# A minibinder against an AlpA family transcriptional regulator

The starting design is a helical minibinder of 87 residues that lays its third helix against an AlpA family transcriptional regulator from Pseudomonadota. All structures and binding outcomes here are predictions, with no experimental measurements behind them.

Target sequence, possibly a single domain: MKQAVAEELARRQERRNARPTGTAQYLGVSLATLWRWHAERPDFPRARKIGPRATVWDLNEIDAWLNAQEQ

Starting design: SMRRRIRELLIELYRAAEEAARRGLSVDALEAEINRVVRRRFGGELSTDEIDDIYTYPMAWFMALVTPGKDAEAARRRYMEVIEELR

The predicted pose of the binder on its target:
Amino acid sequence: MKQAVAEELARRQERRNARPTGTAQYLGVSLATLWRWHAERPDFPRARKIGPRATVWDLNEIDAWLNAQEQ
Amino acid sequence: SMRRRIRELLIELYRAAEEAARRGLSVDALEAEINRVVRRRFGGELSTDEIDDIYTYPMAWFMALVTPGKDAEAARRRYMEVIEELR
């Protein structure tokens, strides 16, 4: 068994992306609040385009931002 | 066609976001208006992913209009480019 290959595949599957509605649900806020935070808070994670009209957030970045808010 | 219907929806939502900003409405009020327009034009025809793709543009446009320091003209150009792509 190739343990190093299995570990790399697991790390890639741990990458977590969510579209706007899913990100808002993850944060427990409305879609409106998600977009307001994105616009008003320079430290809030940037949305990324993964296709012509597809926008996502990296939930690992969301988690890091949440942890920073707890101070 | 579906493409034409989505283009017309995005044009209406462009105007709705502009009007909401002009009236000083909250982004929550805009979301409610977007929901009403989408329901009127498409009922339940759109998937969650399609809805997310559609909501992105009026939300970004509105927030650029009402947030100090944001480049509203750049947001307008980006929105118009999407509408033109659907021509």

At one end of helix 3, the binder's Thr48, Asp49, Asp52 and Asp53 gather around target Arg19, Pro20 and Thr21. Farther along, binder Tyr55 meets target Leu31, Thr56 and Met59 rest on target Trp35, and Met63 lies against target Arg36, Ala39 and Glu40. On the flanks, Val27 and Glu31 of binder helix 2 touch target Ala32, the binder's loop residue Lys70 reaches target Ala39, and Glu85 of helix 4 pairs with target Arg53.

## The Trp35 face and its flanks

Step 1. Given Met59→Tyr in helix 3, predicted binding to the target rises sharply. The methionine touches only target Trp35, whereas the tyrosine also covers Leu31 and Ala32. Its broad ring probably fills this nonpolar patch more completely. Elsewhere, binder Asp52 gains contact with target Arg19, and binder Glu31 loses its hydrogen bond to the backbone of target Ala32. This variant becomes the template, the best design so far and the base for further mutations.

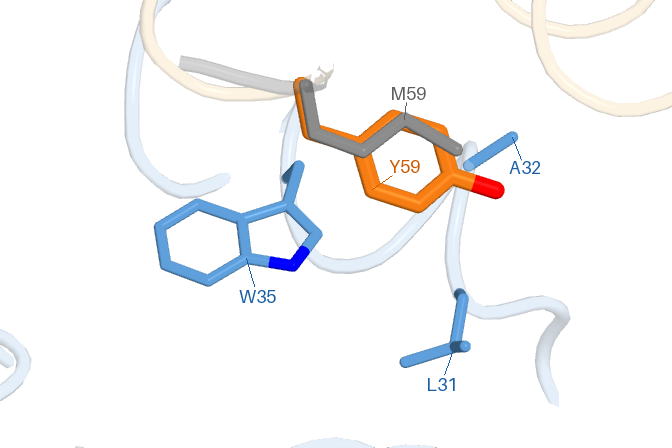
Met59→Tyr beside target Leu31, Ala32 and Trp35, with the old side chain gray, the new one orange and the target's residues blue. In every panel, a dashed line is a polar contact in that particular model; a bond that most other predictions lack is treated as absent in the text.

Step 2. The Asp53→Lys/Met63→Gln/Thr67→Trp variant is assessed next, and its computed binding is far weaker than the template's. No reliable bound structure emerges. Lys53 puts a positive charge where the aspartate pairs with target Arg19, Gln63 makes a packing residue more polar, and Trp67 enlarges a loop residue that only grazes target Ala39 and Glu40. Any of these could contribute.

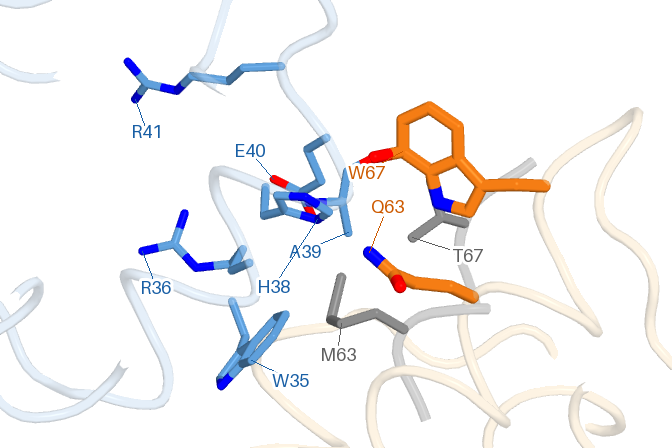
Met63→Gln/Thr67→Trp with target Trp35, Arg36, Ala39 and Glu40.

Step 3. Consider Glu85→Phe in helix 4. It is predicted to hurt binding badly. The glutamate's salt bridge to target Arg53 gives way to a glancing contact, and binder Asp49 stops packing against target Arg19. New hydrogen bonds from binder Asp28 and Glu31 to target Ser30 and Ala32 do not compensate, which suggests that the charge at position 85 matters.

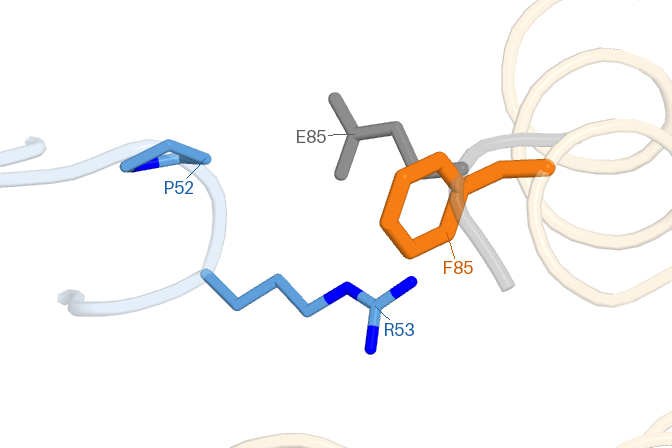
Glu85→Phe with target Pro52 and Arg53.

## Around Arg19 and Thr21

Step 4. The binder bearing Asp52→Glu is expected to stick far less well than the template. Binder Asp52 nestles against target Arg19, Pro20 and Thr21, forming a salt bridge with the arginine and hydrogen bonds with both the backbone and side chain of the threonine. With glutamate, the binder cannot be placed with confidence. The charge is unchanged, so the extra methylene probably spoils a close geometric fit.

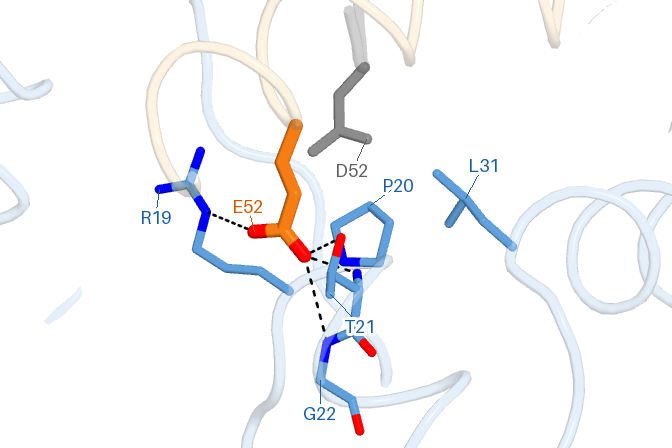
Asp52→Glu with target Arg19, Pro20 and Thr21.

Step 5. With Asp49→Arg/Asp52→Pro/Tyr57→Phe, modelled binding drops steeply, and the docking becomes uncertain. Two acidic partners of target Arg19 disappear, one replaced by a like charge and the other by a proline that may distort helix 3. Binder Tyr57 only brushes target Pro52 and Arg53, though its share of the loss cannot be separated out.

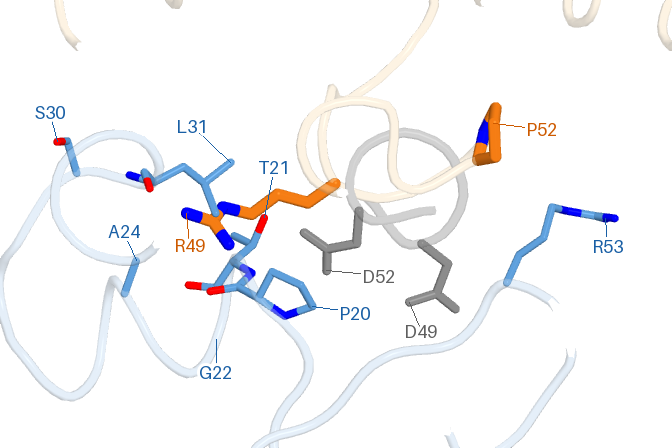
Asp49→Arg/Asp52→Pro, overlaid on the template's pose, near target Pro20, Thr21 and Gly22.

Step 6. For the Asp53→Gln variant, predicted binding is weaker than the template's. The glutamine still lies against target Arg53 but cannot keep the salt bridge to target Arg19, and the backbone hydrogen bond between binder Asp49 and Arg19 also goes. Although binder Glu31 regains its bond to target Ala32, a neutral amide seems a poor substitute for the acid.

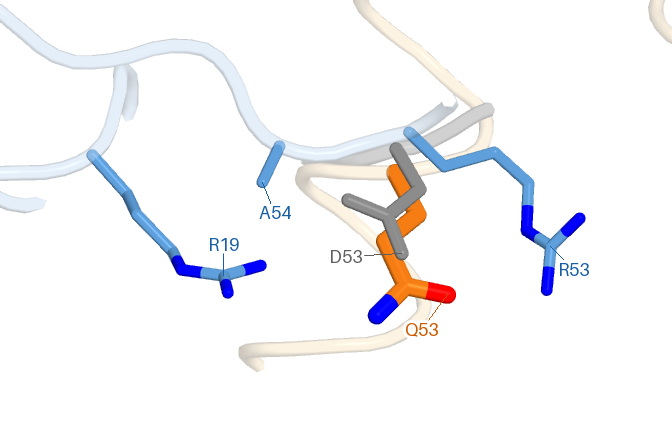
Asp53→Gln with target Arg19, Arg53 and Ala54.

## Along helix 3 and the following loop

Step 7. Take Met63→Arg. It greatly harms computed binding and leaves no dependable model of the complex. The methionine lies across target Arg36, Ala39 and Glu40. An arginine could in principle pair with Glu40, but it also brings a bulky, positively charged group close to Arg36, at a spot that appears to prefer nonpolar packing.

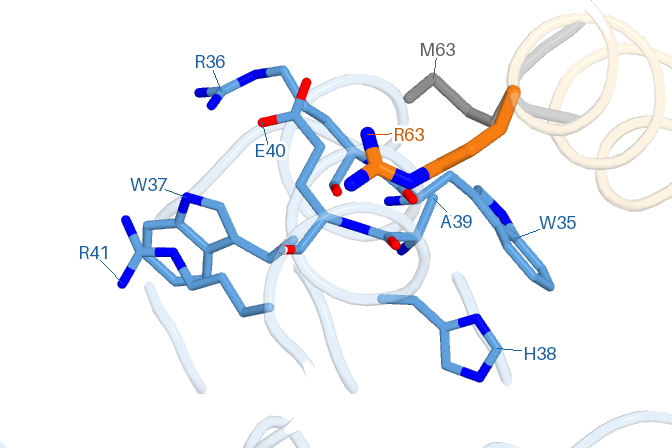
Met63→Arg, overlaid on the template's pose, with target Arg36, Ala39 and Glu40.

Step 8. Carrying Asp49→Arg/Asp52→Leu/Tyr59→Leu, the binder is predicted to hold the target much more weakly than the template does. Its position on the target is unresolved. Arg49 would face target Arg19, the Leu52 side chain cannot hydrogen-bond to target Thr21, and Leu59 removes the ring from beside target Trp35. The loss cannot be assigned to any one of them.

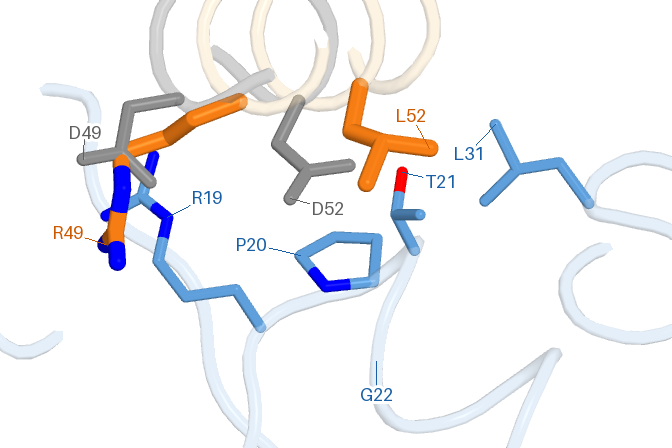
Asp49→Arg/Asp52→Leu, overlaid on the template's pose, with target Arg19, Pro20 and Thr21.

Step 9. Given Thr67→Met/Lys70→Glu/Arg78→Lys, expected binding falls a long way, and no convincing complex forms. In the template, binder Thr67 skims target Ala39 and Glu40, Lys70 hydrogen-bonds to the backbone of that alanine, and Arg78 has no lasting contact. An acid at position 70 might seem suited to the nearby target Arg46, so the contacts do not readily explain this result.

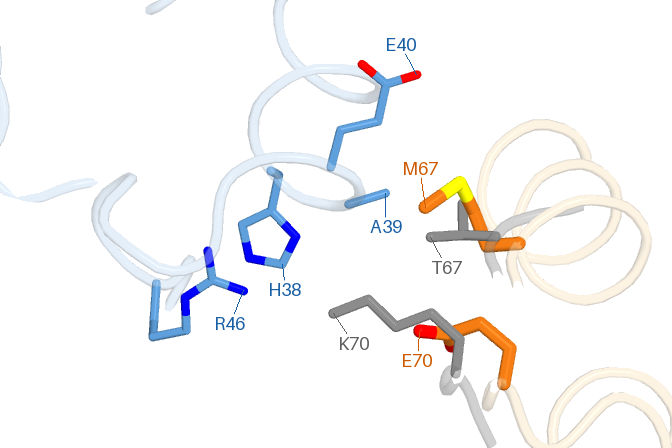
Thr67→Met/Lys70→Glu with target Ala39, Glu40 and Arg46.

Step 10. The variant assessed here is Asp52→Asn/Thr56→Val/Val82→Phe, and its modelled binding is far below the template's. It finds no clear placement. Asn52 keeps the aspartate's size without its charge, Val56 removes a hydroxyl beside target Trp35, and Phe82 adds bulk where the valine meets target Arg53. Lost charge and crowding are both plausible causes.

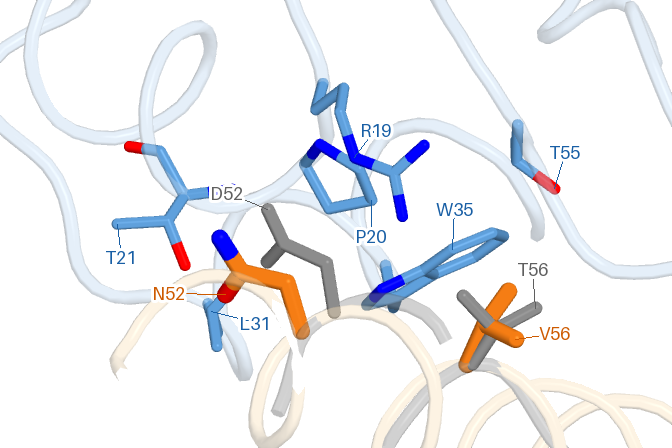
Asp52→Asn/Thr56→Val, overlaid on the template's pose, with target Arg19, Thr21 and Trp35.

## The flanking helices and the acidic cluster

Step 11. Turn to Arg78→Glu in helix 4. It helps predicted binding. The arginine has no stable partner on the target, while the glutamate forms a salt bridge with target Lys49, plausibly a better match for this basic surface. Binder Glu31 also recovers its hydrogen bond to target Ala32, and binder Asp49 loses its packing against target Arg19. Glu78 joins Tyr59 in the template.

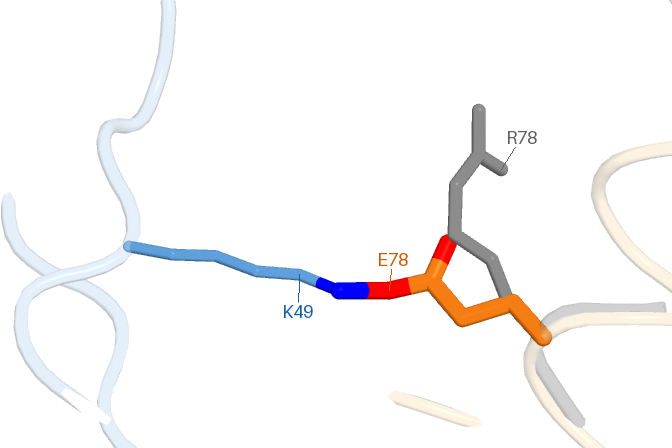
Arg78→Glu with target Lys49.

Step 12. The binder with Asp52→Gln is computed to stick far worse than the new template, and its bound arrangement is unreliable. Glutamine is both longer than aspartate and uncharged, so it probably cannot reproduce the close fit to target Arg19 and Pro20 or the hydrogen bonds to Thr21.

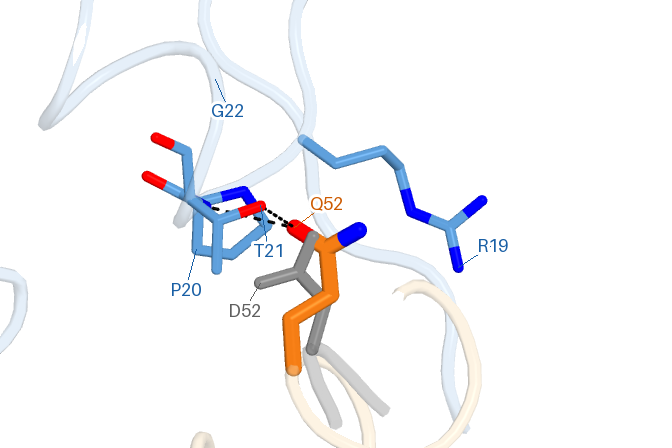
Asp52→Gln with target Arg19, Pro20, Thr21 and Gly22.

Step 13. With Glu31→Gly/Tyr55→Thr/Glu78→Ala, predicted binding rises. None of the new residues keeps a regular contact, so the binder gives up its hydrogen bond to target Ala32, a faint touch on target Leu31 and the salt bridge to target Lys49. Meanwhile, binder Asp49, Asp53 and Met63 gain packing against target Arg19, Ala54 and Trp35, respectively. Smaller side chains may let helix 3 settle more closely, but no single mutation can be credited. All three pass into the template.

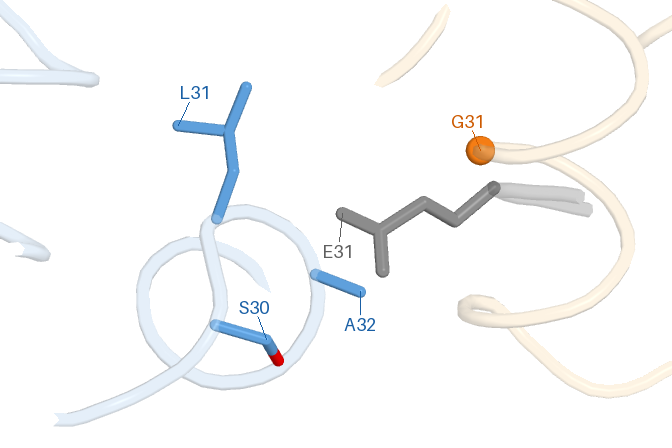
Glu31→Gly with target Ser30, Leu31 and Ala32.

Step 14. Next is the Asp52→Tyr/Thr56→Met/Met63→Gln variant, whose expected binding is much weaker than the template's. No trustworthy pose results. A large ring replaces the short acid at target Thr21, a longer side chain must fit beside target Trp35, and an amide replaces the methionine lying on target Trp35, Arg36 and Ala39. Crowding and mismatched polarity may both play a part.

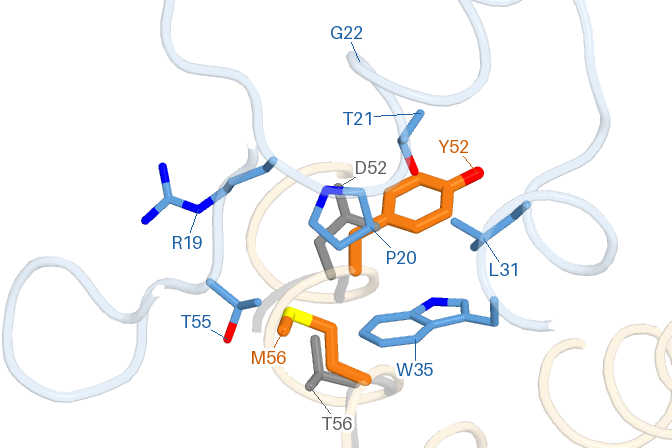
Asp52→Tyr/Thr56→Met, overlaid on the template's pose, with target Arg19, Thr21 and Trp35.

Step 15. Consider Asp53→Ile. It severely hurts modelled binding, leaving the binder without a well-defined seat. The aspartate pairs with target Arg19 and rests against target Arg53 and Ala54. Like glutamine, isoleucine removes the charge, and its branched, nonpolar side chain probably suits the space between two arginines even less.

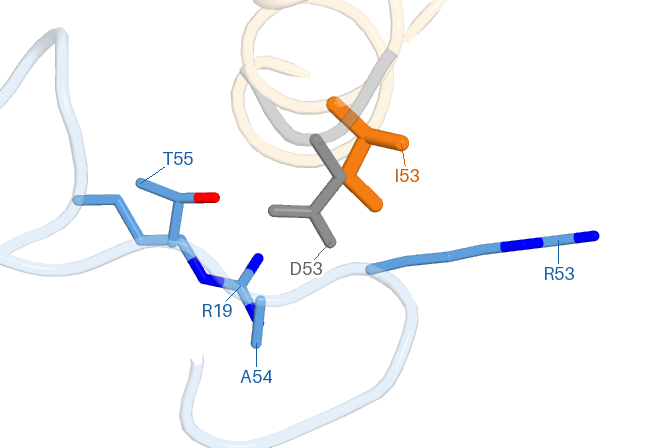
Asp53→Ile with target Arg19, Arg53 and Ala54.

Step 16. Bearing Val27→Lys/Asp53→Ala/Leu86→Lys, the binder is predicted to attach far more poorly than the template, with no credible docking. Ala53 again removes a salt bridge to target Arg19, and Lys27 adds positive charge where the valine touches target Ala32 and Arg36. Binder Leu86 has no persistent contact, but all three mutations make the binder more positive, which likely works against it on this basic surface.

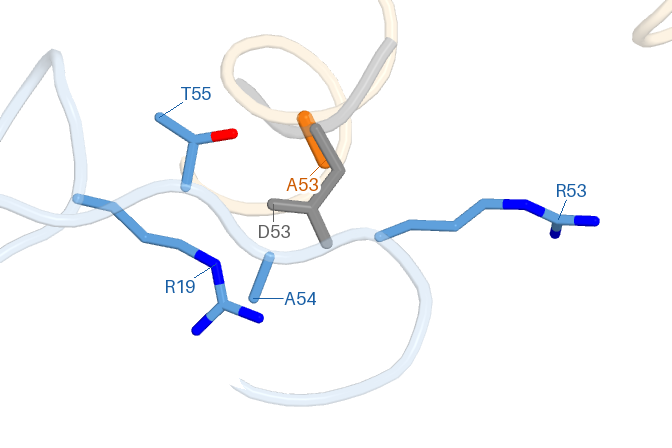
Asp53→Ala, overlaid on the template's pose, with target Arg19, Arg53 and Ala54.

## Thr21 and the helix from Leu31 to Ala39

Step 17. Given Thr48→Val, computed binding stays about level. The two side chains are similar in shape and both lean on target Thr21, so the hydroxyl at this helix 3 position appears dispensable. The template keeps Thr48.

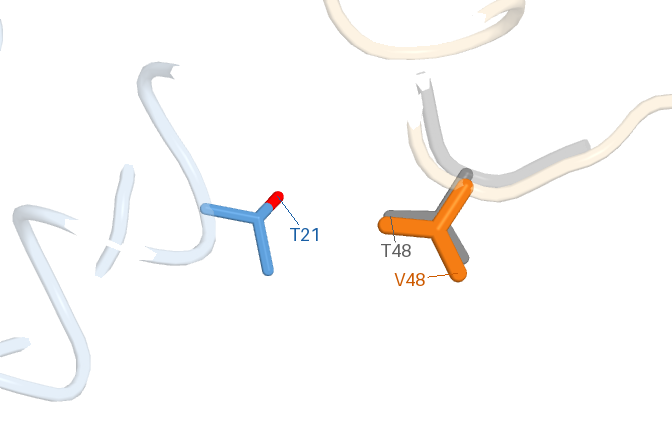
Thr48→Val with target Thr21.

Step 18. For the Lys70→Tyr variant, predicted binding is weaker than the template's. The tyrosine still touches target Ala39 but lacks the hydrogen bond to its backbone. Binder Asp28 and Thr67 gain contacts with target Ala32 and Ala39, respectively, while binder Tyr59 loses its contact with Ala32. The new packing apparently fails to repay these losses.

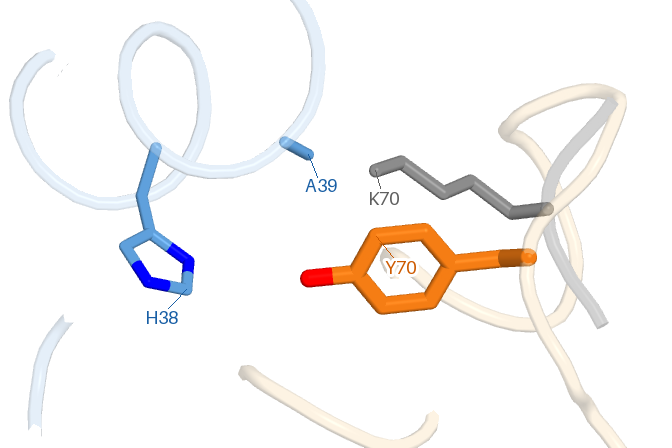
Lys70→Tyr with target His38 and Ala39.

Step 19. Take Gly31→Glu/Thr55→Val/Ala60→Leu. The combination helps modelled binding. The restored binder Glu31 hydrogen-bonds to the backbone of target Leu31 and Ala32, and Val55 lightly touches that leucine. Binder Leu60 reaches target Trp35, which the alanine does not, while Met63 loses contact with that ring. Backbone anchoring and the new nonpolar packing may both contribute, though neither is tested alone. All three mutations are kept.

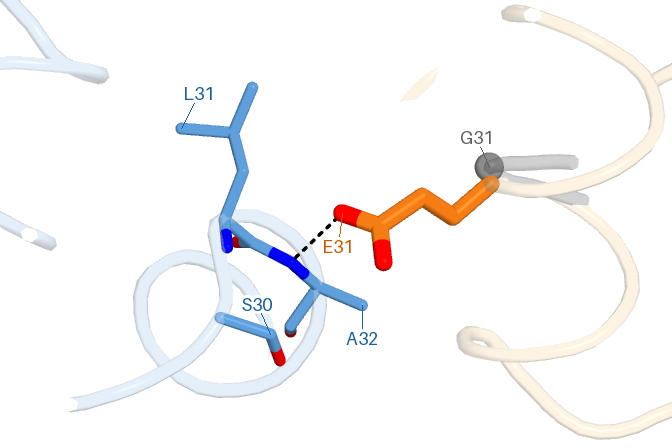
Gly31→Glu with target Ser30, Leu31 and Ala32.

## What the target wants from a binder

The step 19 variant ranks best overall, with predicted binding far stronger than that of the starting design. Its net differences from the start are Tyr55→Val/Met59→Tyr/Ala60→Leu/Arg78→Ala.

Final design: SMRRRIRELLIELYRAAEEAARRGLSVDALEAEINRVVRRRFGGELSTDEIDDIVTYPYLWFMALVTPGKDAEAARRAYMEVIEELR

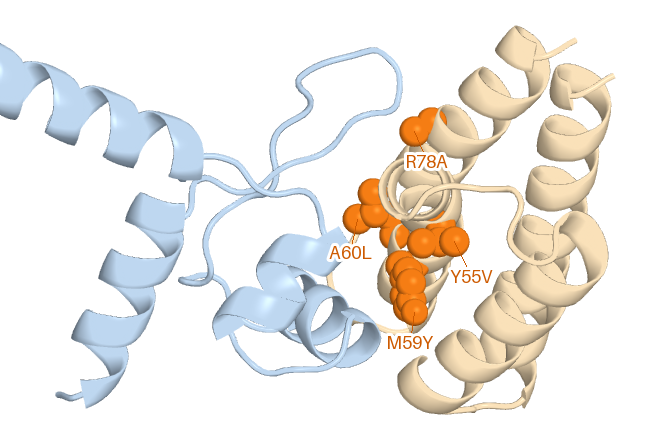
The whole final complex, with the target pale blue, the binder pale orange and the side chains that differ from the start as orange spheres.

The predictions favor a binder helix that presents short acidic side chains to target Arg19 and Thr21. Binder Asp52 looks especially demanding, since even glutamate fares far worse. Asp53 is preferred over both glutamine and isoleucine, and Asp49 completes the cluster, although it is never mutated alone.

Farther along that helix, they favor aromatic and nonpolar side chains over target Leu31, Ala32, Trp35 and Ala39. Binder Tyr59 gives the clearest predicted gain, Met63 is preferred over arginine, and Leu60 belongs to a favorable combination. At the edges, the models favor keeping binder Glu85 near target Arg53 and binder Lys70 at the backbone of target Ala39.

There is more freedom at binder position 48, which accepts threonine or valine, and at positions 31 and 55, which vary among the improved designs. Position 78 does better with glutamate than with arginine, yet alanine also serves in combination. The predictions argue against lengthening Asp52, neutralizing the acidic cluster, trading the polar contacts at positions 70 and 85 for aromatic rings, and adding positive charge opposite the target's arginines.